Variants of a minibinder against a cupin type-2 domain-containing protein

Target sequence: MPEQKAVVVTRSSDLQTSGGQTEGMIRQNALVDLTDNICASRMIAKPHSSSAIHHHEDQDTIVFAFSGHGAVVSDGGKKRQELAPGDYALIPAYAEHQEVNDGDEEVVWCIVRSGREPKVCNVEDWGKS

Starting binder sequence: MSLEEYLALIRRALARYRSIPGNGPAAKEAKAELVRLLRMAHYVARLERRAGTADPALNAELSRLNKEHNELVERKKQQ

Structure prediction before any mutation:
Amino acid sequence: MPEQKAVVVTRSSDLQTSGGQTEGMIRQNALVDLTDNICASRMIAKPHSSSAIHHHEDQDTIVFAFSGHGAVVSDGGKKRQELAPGDYALIPAYAEHQEVNDGDEEVVWCIVRSGREPKVCNVEDWGKS
Amino acid sequence: MSLEEYLALIRRALARYRSIPGNGPAAKEAKAELVRLLRMAHYVARLERRAGTADPALNAELSRLNKEHNELVERKKQQ
Repeated sequence: MPEQKAVVVTRSSDLQTSGGQTEGMIRQNALVDLTDNICASRMIAKPHSSSAIHHHEDQDTIVFAFSGHGAVVSDGGKKRQELAPGDYALIPAYAEHQEVNDGDEEVVWCIVRSGREPKVCNVEDWGKS
Repeated sequence: MSLEEYLALIRRALARYRSIPGNGPAAKEAKAELVRLLRMAHYVARLERRAGTADPALNAELSRLNKEHNELVERKKQQ
């Protein structure tokens, strides 16, 4: 019989900031390189911060807003969709977007992506395509 | 331009970026060109995926080059 893989729990207090962070946006790997199908991380956005404009290559991304009131900007910078605690968002593969926290409180999101580990491609501006 | 042709350009741009010491204006200009090529390659990859014509080997190579680019950017920040 194939050996059953164990349930893995990552404690919130054990999360560590991964390298390559942008100003005011902290990403912490939670469940990474454990299975082929999905990985998970936590994003913490300081007040008055934004990510680079980026996409995640062929990975679809689910965001769950744990706390705070942040937003996802997409569609060439023209669409802003706010997330209140308890809200979900799907960011499709290749979709260029930016996470934004314009407020005075910290924003915390749970992030799940397809694949074993997060893929990120930062772009310099929204572009015209 | 095909995805394969963009990958060839990206390999050359990545080699040039790596060859420039430090993180000064010349390195930043080389990085900007690499980023532009990656963006175009990802645009083509997206179109091929939507059309059902994506080549898994070319997409794996694109992801590998993007990861190498990210690692090099981080390394230069530490110089």

All structures and effects on binding described here are computer predictions, not laboratory measurements.

Round 1. Problem: Binder Ala32 in helix 2 grazes target Glu124, and binder Leu62 in helix 3 grazes target Glu57. What does A32I/L62P do? Solution: Computed binding goes down sharply, and the starting design remains the incumbent. The variant cannot be placed reliably on the target. Proline may disrupt helix 3, but the effects of the two mutations cannot be separated.

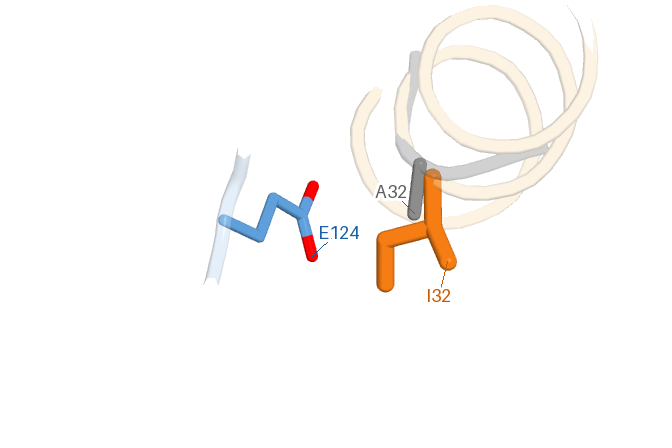
A32I near target Glu124, with the variant laid onto the earlier pose; close-ups show old side chains in gray, new ones in orange and target residues in blue. Dashes in these pictures mark polar contacts in a single prediction; the text follows the consensus of the predictions, so the two can differ.

Round 2. Problem: Binder Arg46, in helix 2, rests against target Tyr94. How does R46M fare? Solution: It is a predicted gain and becomes the incumbent. Met46 lies against the same tyrosine, where a flexible, nonpolar side chain plausibly suits the ring better than arginine's guanidinium group.

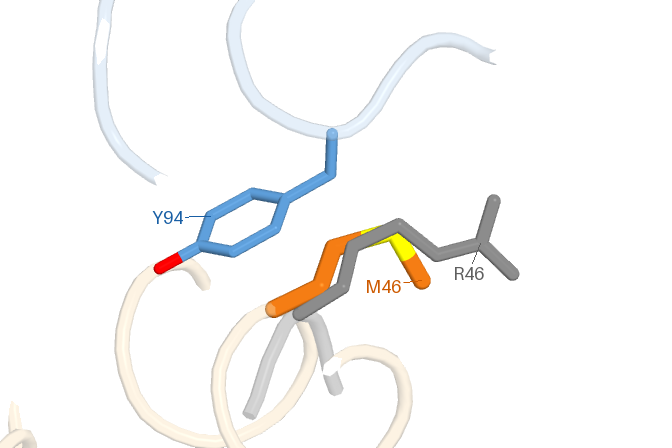
R46M beside target Tyr94.

Round 3. Problem: Binder Leu62 makes only glancing contact with target Glu57. What follows from L62Y? Solution: The calculation strongly disfavors it. Tyr62 presses against Glu57, while binder His42 loses its hydrogen bond to that glutamate and its packing with target Cys121. At target Tyr94, His42 gains a backbone hydrogen bond, binder Arg49 gains packing and binder Ala45 loses it. The larger ring may crowd the arrangement around His42.

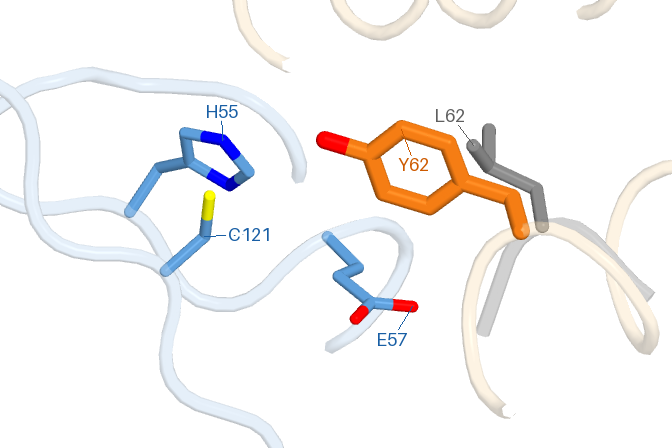
L62Y with target His55, Glu57 and Cys121.

Round 4. Problem: In binder helix 3, Ser63 hydrogen-bonds to target Lys119 and Glu74 brushes target Gly20. What happens with S63R/E74Q? Solution: A large predicted loss leaves the incumbent in place. No dependable bound arrangement emerges. A long, positive arginine might be repelled by Lys119, though E74Q could also contribute.

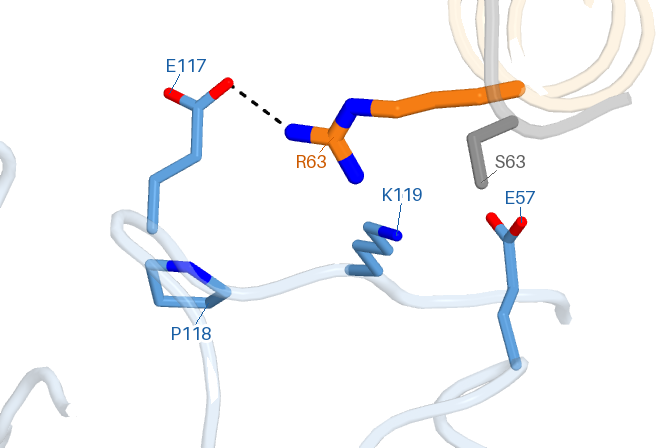
S63R with target Glu57, Glu117, Pro118 and Lys119.

Round 5. Problem: Binder Arg49 (helix 2) and Asn70 (helix 3) hydrogen-bond to the target backbone at Asp58 and Val120, respectively. How does R49K/N70D compare? Solution: It is computed to be highly unfavorable. The binder sits differently, with Lys49 just reaching target Gln16 and Asp70 bonding to the backbone of target Gly20. Although both swaps look conservative, the original backbone bonds may help fix the binder's orientation.

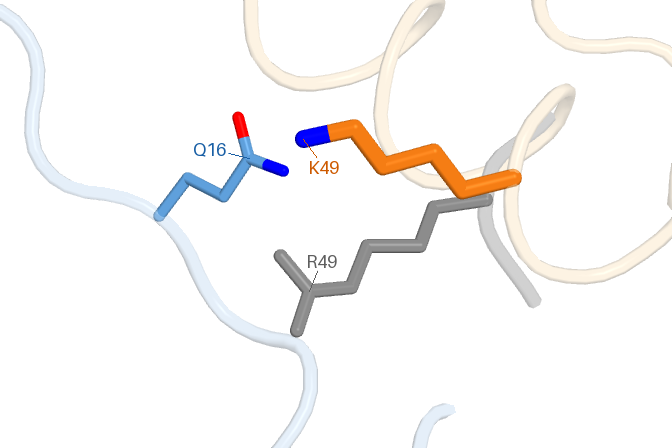
R49K near target Gln16, with the old binder laid onto the new pose.

Round 6. Problem: Binder Arg49 bonds to the backbone of target Asp58, and Lys67 in binder helix 3 forms a salt bridge with target Glu117. What is the effect of R49P/K67R? Solution: Computed binding goes far down. Pro49 has no stable target contact, and Arg67 only skims Glu117. Both lost polar links may matter, as may proline's tendency to distort a helix.

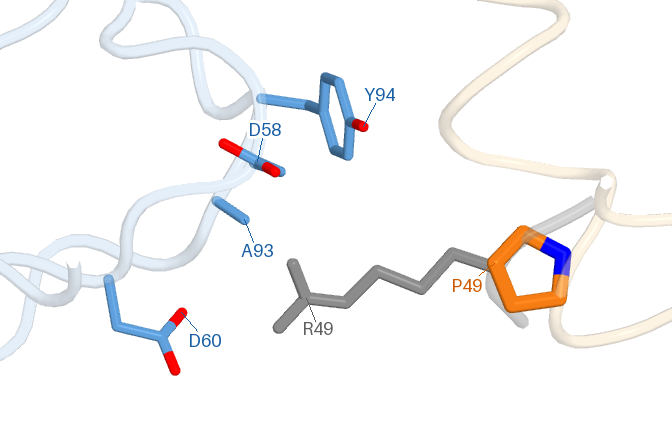
R49P with target Asp58, Asp60, Ala93 and Tyr94.

Round 7. Problem: Binder Ala32 grazes target Glu124. Binder His42, in helix 2, nestles among target His55, Glu57, Tyr94 and Cys121, hydrogen-bonding to the first two. What does A32K/H42F do? Solution: The pair is favored by the calculation and joins R46M in the incumbent. Lys32 leans on Glu124, and Phe42 keeps the same neighbors without the hydrogen bonds. Binder Arg49 takes over from Ala45 in packing against Tyr94, and binder Asn66 stops packing against Glu57. A more hydrophobic ring may fill the site better, and lysine complements the nearby negative charge, but neither can take sole credit.

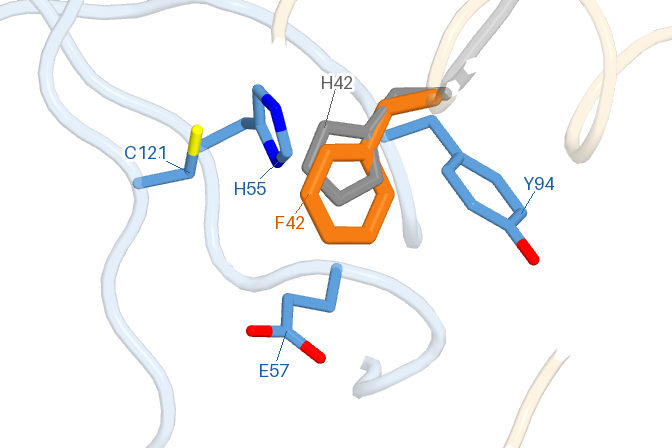
H42F among target His55, Glu57, Tyr94 and Cys121.

Round 8. Problem: Binder Met46 lies against target Tyr94, and binder Asn70 bonds to the backbone of target Val120. What comes of M46V/N70I? Solution: The predicted loss is large, and the variant finds no convincing placement. Isoleucine's side chain cannot hydrogen-bond, and valine is shorter and less suited to helices than methionine, so either could be responsible.

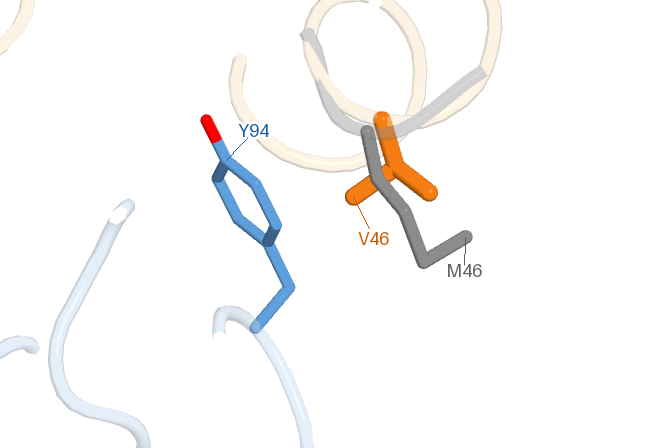
M46V beside target Tyr94.

Round 9. Problem: In binder helix 2, Ala45 lightly touches target Tyr94 while Met46 rests on it. How does A45I/M46Y fare? Solution: Computed binding goes down. Both new side chains pack against Tyr94, but binder Arg39 and Arg49 lose their hydrogen bonds to the target backbone at Trp126 and Asp58, respectively. The added bulk may nudge the helix away from those partners.

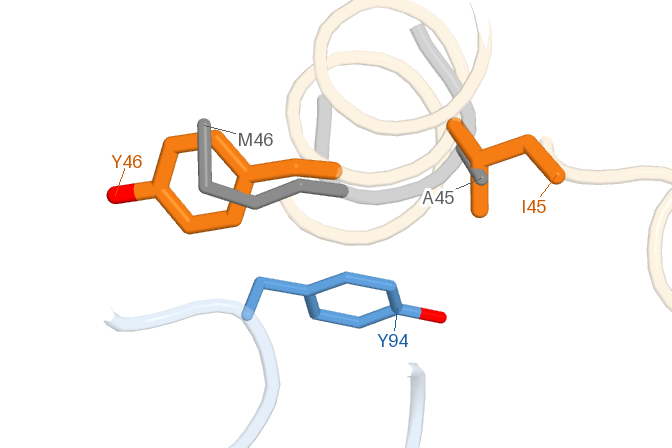
A45I/M46Y around target Tyr94.

Round 10. Problem: Binder Met40, in helix 2, has no lasting target contact, whereas Met46 meets target Tyr94. What happens with M40E/M46K? Solution: Computed binding is about level, so the incumbent stays. Glu40 also lacks a lasting contact, and Lys46 lies against Tyr94. Lysine's long hydrocarbon stem may substitute for methionine, although the two mutations could offset each other.

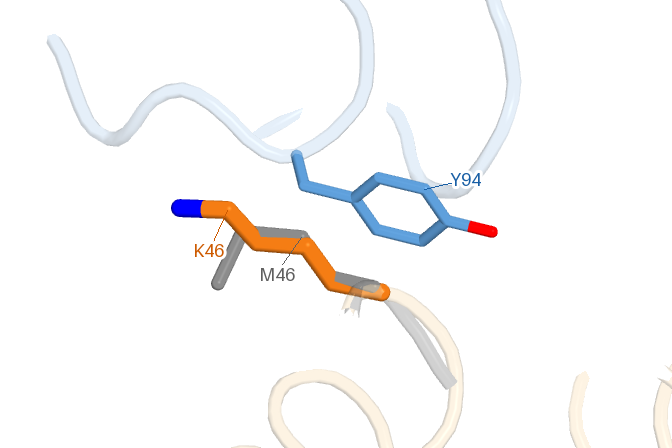
M46K beside target Tyr94.

Round 11. Problem: With binder Met46 resting on target Tyr94, what does M46Y do alone? Solution: It is computed to be roughly neutral and is not kept. Tyr46 packs against Tyr94, as binder Ala45 now does. Since tyrosine is tolerated, the predicted loss in round 9 points to A45I, either alone or in combination with Tyr46.

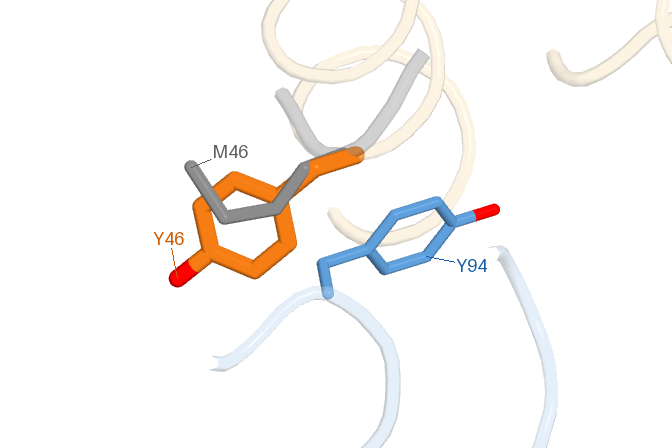
M46Y beside target Tyr94.

Round 12. Problem: Binder Phe42 sits among target His55, Glu57, Tyr94 and Cys121. What is the effect of F42A? Solution: It is strongly disfavored by the calculation. Ala42 scarcely reaches His55 and Tyr94. Binder Arg49 loses its packing with Tyr94, and binder Lys67 its salt bridge to target Glu117. A new salt bridge from binder Lys31 to target Glu124 does not compensate, nor does binder Ala45 settling against Tyr94. Removing the ring probably leaves a gap in the interface.

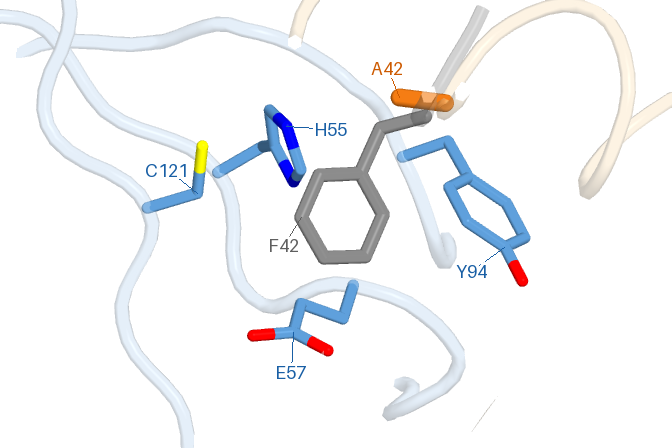
F42A among target His55, Glu57, Tyr94 and Cys121.

Round 13. Problem: Binder Arg49 bonds to the backbone of target Asp58 and lies along target Tyr94, while binder Ser63 now hydrogen-bonds to target Glu57. What follows from R49D/S63Y? Solution: Computed binding goes down steeply, and the binder's position becomes uncertain. Aspartate brings negative charge toward an acidic loop, and tyrosine may be too large for serine's place. Either or both could explain the result.

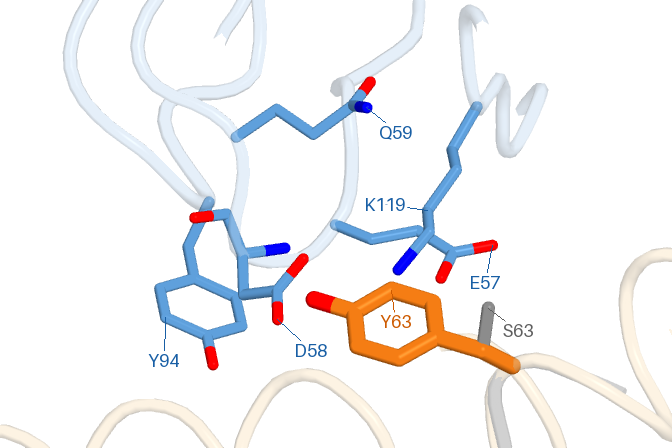
S63Y with target Glu57, Asp58, Gln59, Tyr94 and Lys119, the variant superimposed on the earlier pose.

Round 14. Problem: Binder Arg39, in helix 2, engages the target through a salt bridge to Glu96, packing with Val123 and hydrogen bonds to the backbone of Asp125 and Trp126. How does R39I compare? Solution: This single mutation brings a large predicted loss. No reliable complex is obtained, probably because isoleucine has neither the charge nor the side-chain hydrogen-bond donors to sustain that network.

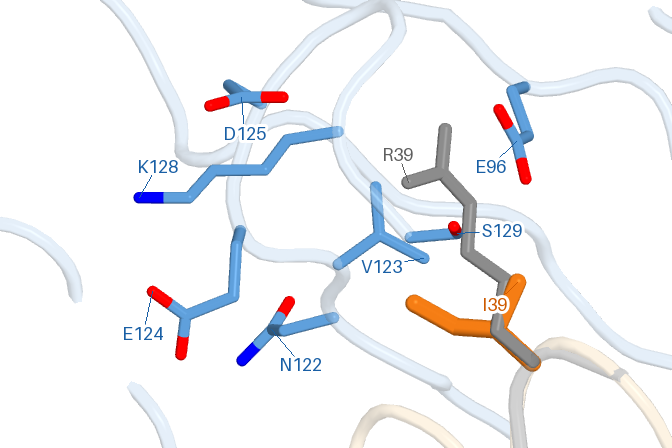
R39I with target Glu96, Val123, Asp125 and nearby residues, the variant superimposed on the earlier pose.

Round 15. Problem: Binder Phe42 contacts target His55, Glu57, Tyr94 and Cys121, and binder Lys67 pairs with target Glu117. What does F42H/K67R do? Solution: It is computed to be unfavorable. His42 regains hydrogen bonds to His55 and Glu57 but no longer packs against Tyr94, while Arg67 keeps the salt bridge. Binder Ala45 and Asn66 gain packing with Tyr94 and Glu57, respectively, and binder Arg39 loses its bond to the backbone of target Trp126. With round 7, this suggests that nonpolar packing outweighs hydrogen bonding at position 42, though neither round isolates that swap.

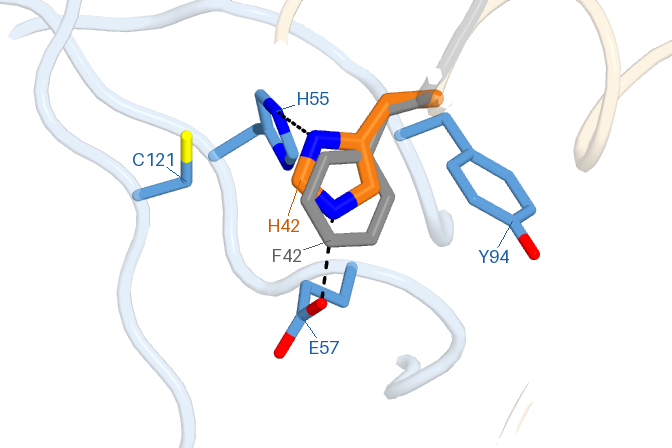
F42H among target His55, Glu57, Tyr94 and Cys121.

Round 16. Problem: Neither Leu34 nor Met40, both in binder helix 2, touches the target consistently. What comes of L34V/M40E? Solution: Computed binding goes up, and both mutations enter the incumbent. Val34 and Glu40 make no consistent target contact either, so contacts do not explain the result, and neither mutation can be credited separately.

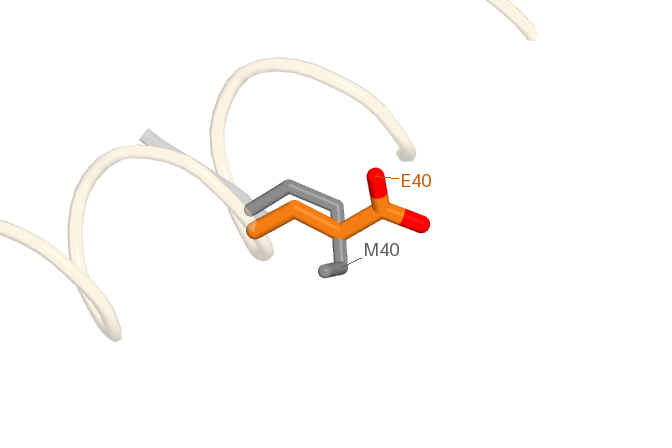
M40E, with no target residue near enough to draw.

The best design overall carries A32K/L34V/M40E/H42F/R46M. It shows a large predicted gain over the start, and its interface is modelled with confidence.

Final binder sequence: MSLEEYLALIRRALARYRSIPGNGPAAKEAKKEVVRLLREAFYVAMLERRAGTADPALNAELSRLNKEHNELVERKKQQ

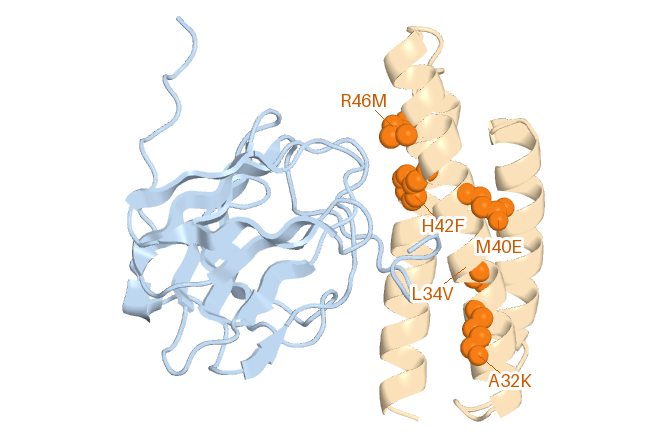
The final complex, with the target in pale blue, the binder in pale orange and side chains that differ from the start as orange spheres.

The predictions favor a binder that meets the target's loops with helices 2 and 3. The clearest requirements are arginine at binder position 39, facing target Glu96 and the stretch from Val123 to Trp126, and a ring at 42, apparently best as phenylalanine, among target His55, Glu57, Tyr94 and Cys121. Against target Tyr94, methionine or tyrosine serves at binder position 46, with a small residue at 45.

The favored design also keeps polar links from binder to target: Arg49 to the Asp58 backbone, Ser63 and Asn66 to Glu57, Asn66 and Asn70 to the Val120 backbone, and Lys67 to Glu117. Binder Lys32 and Val35 add packing at target Glu124. None of these positions is changed alone, so their individual importance is less certain.

The calculations argue against removing binder Arg39, shrinking position 42 to alanine, or adding bulk at 62 and probably 45. More tentatively, paired mutations warn against prolines in the contacting helices, large residues at 63, and replacing Arg49 or Asn70.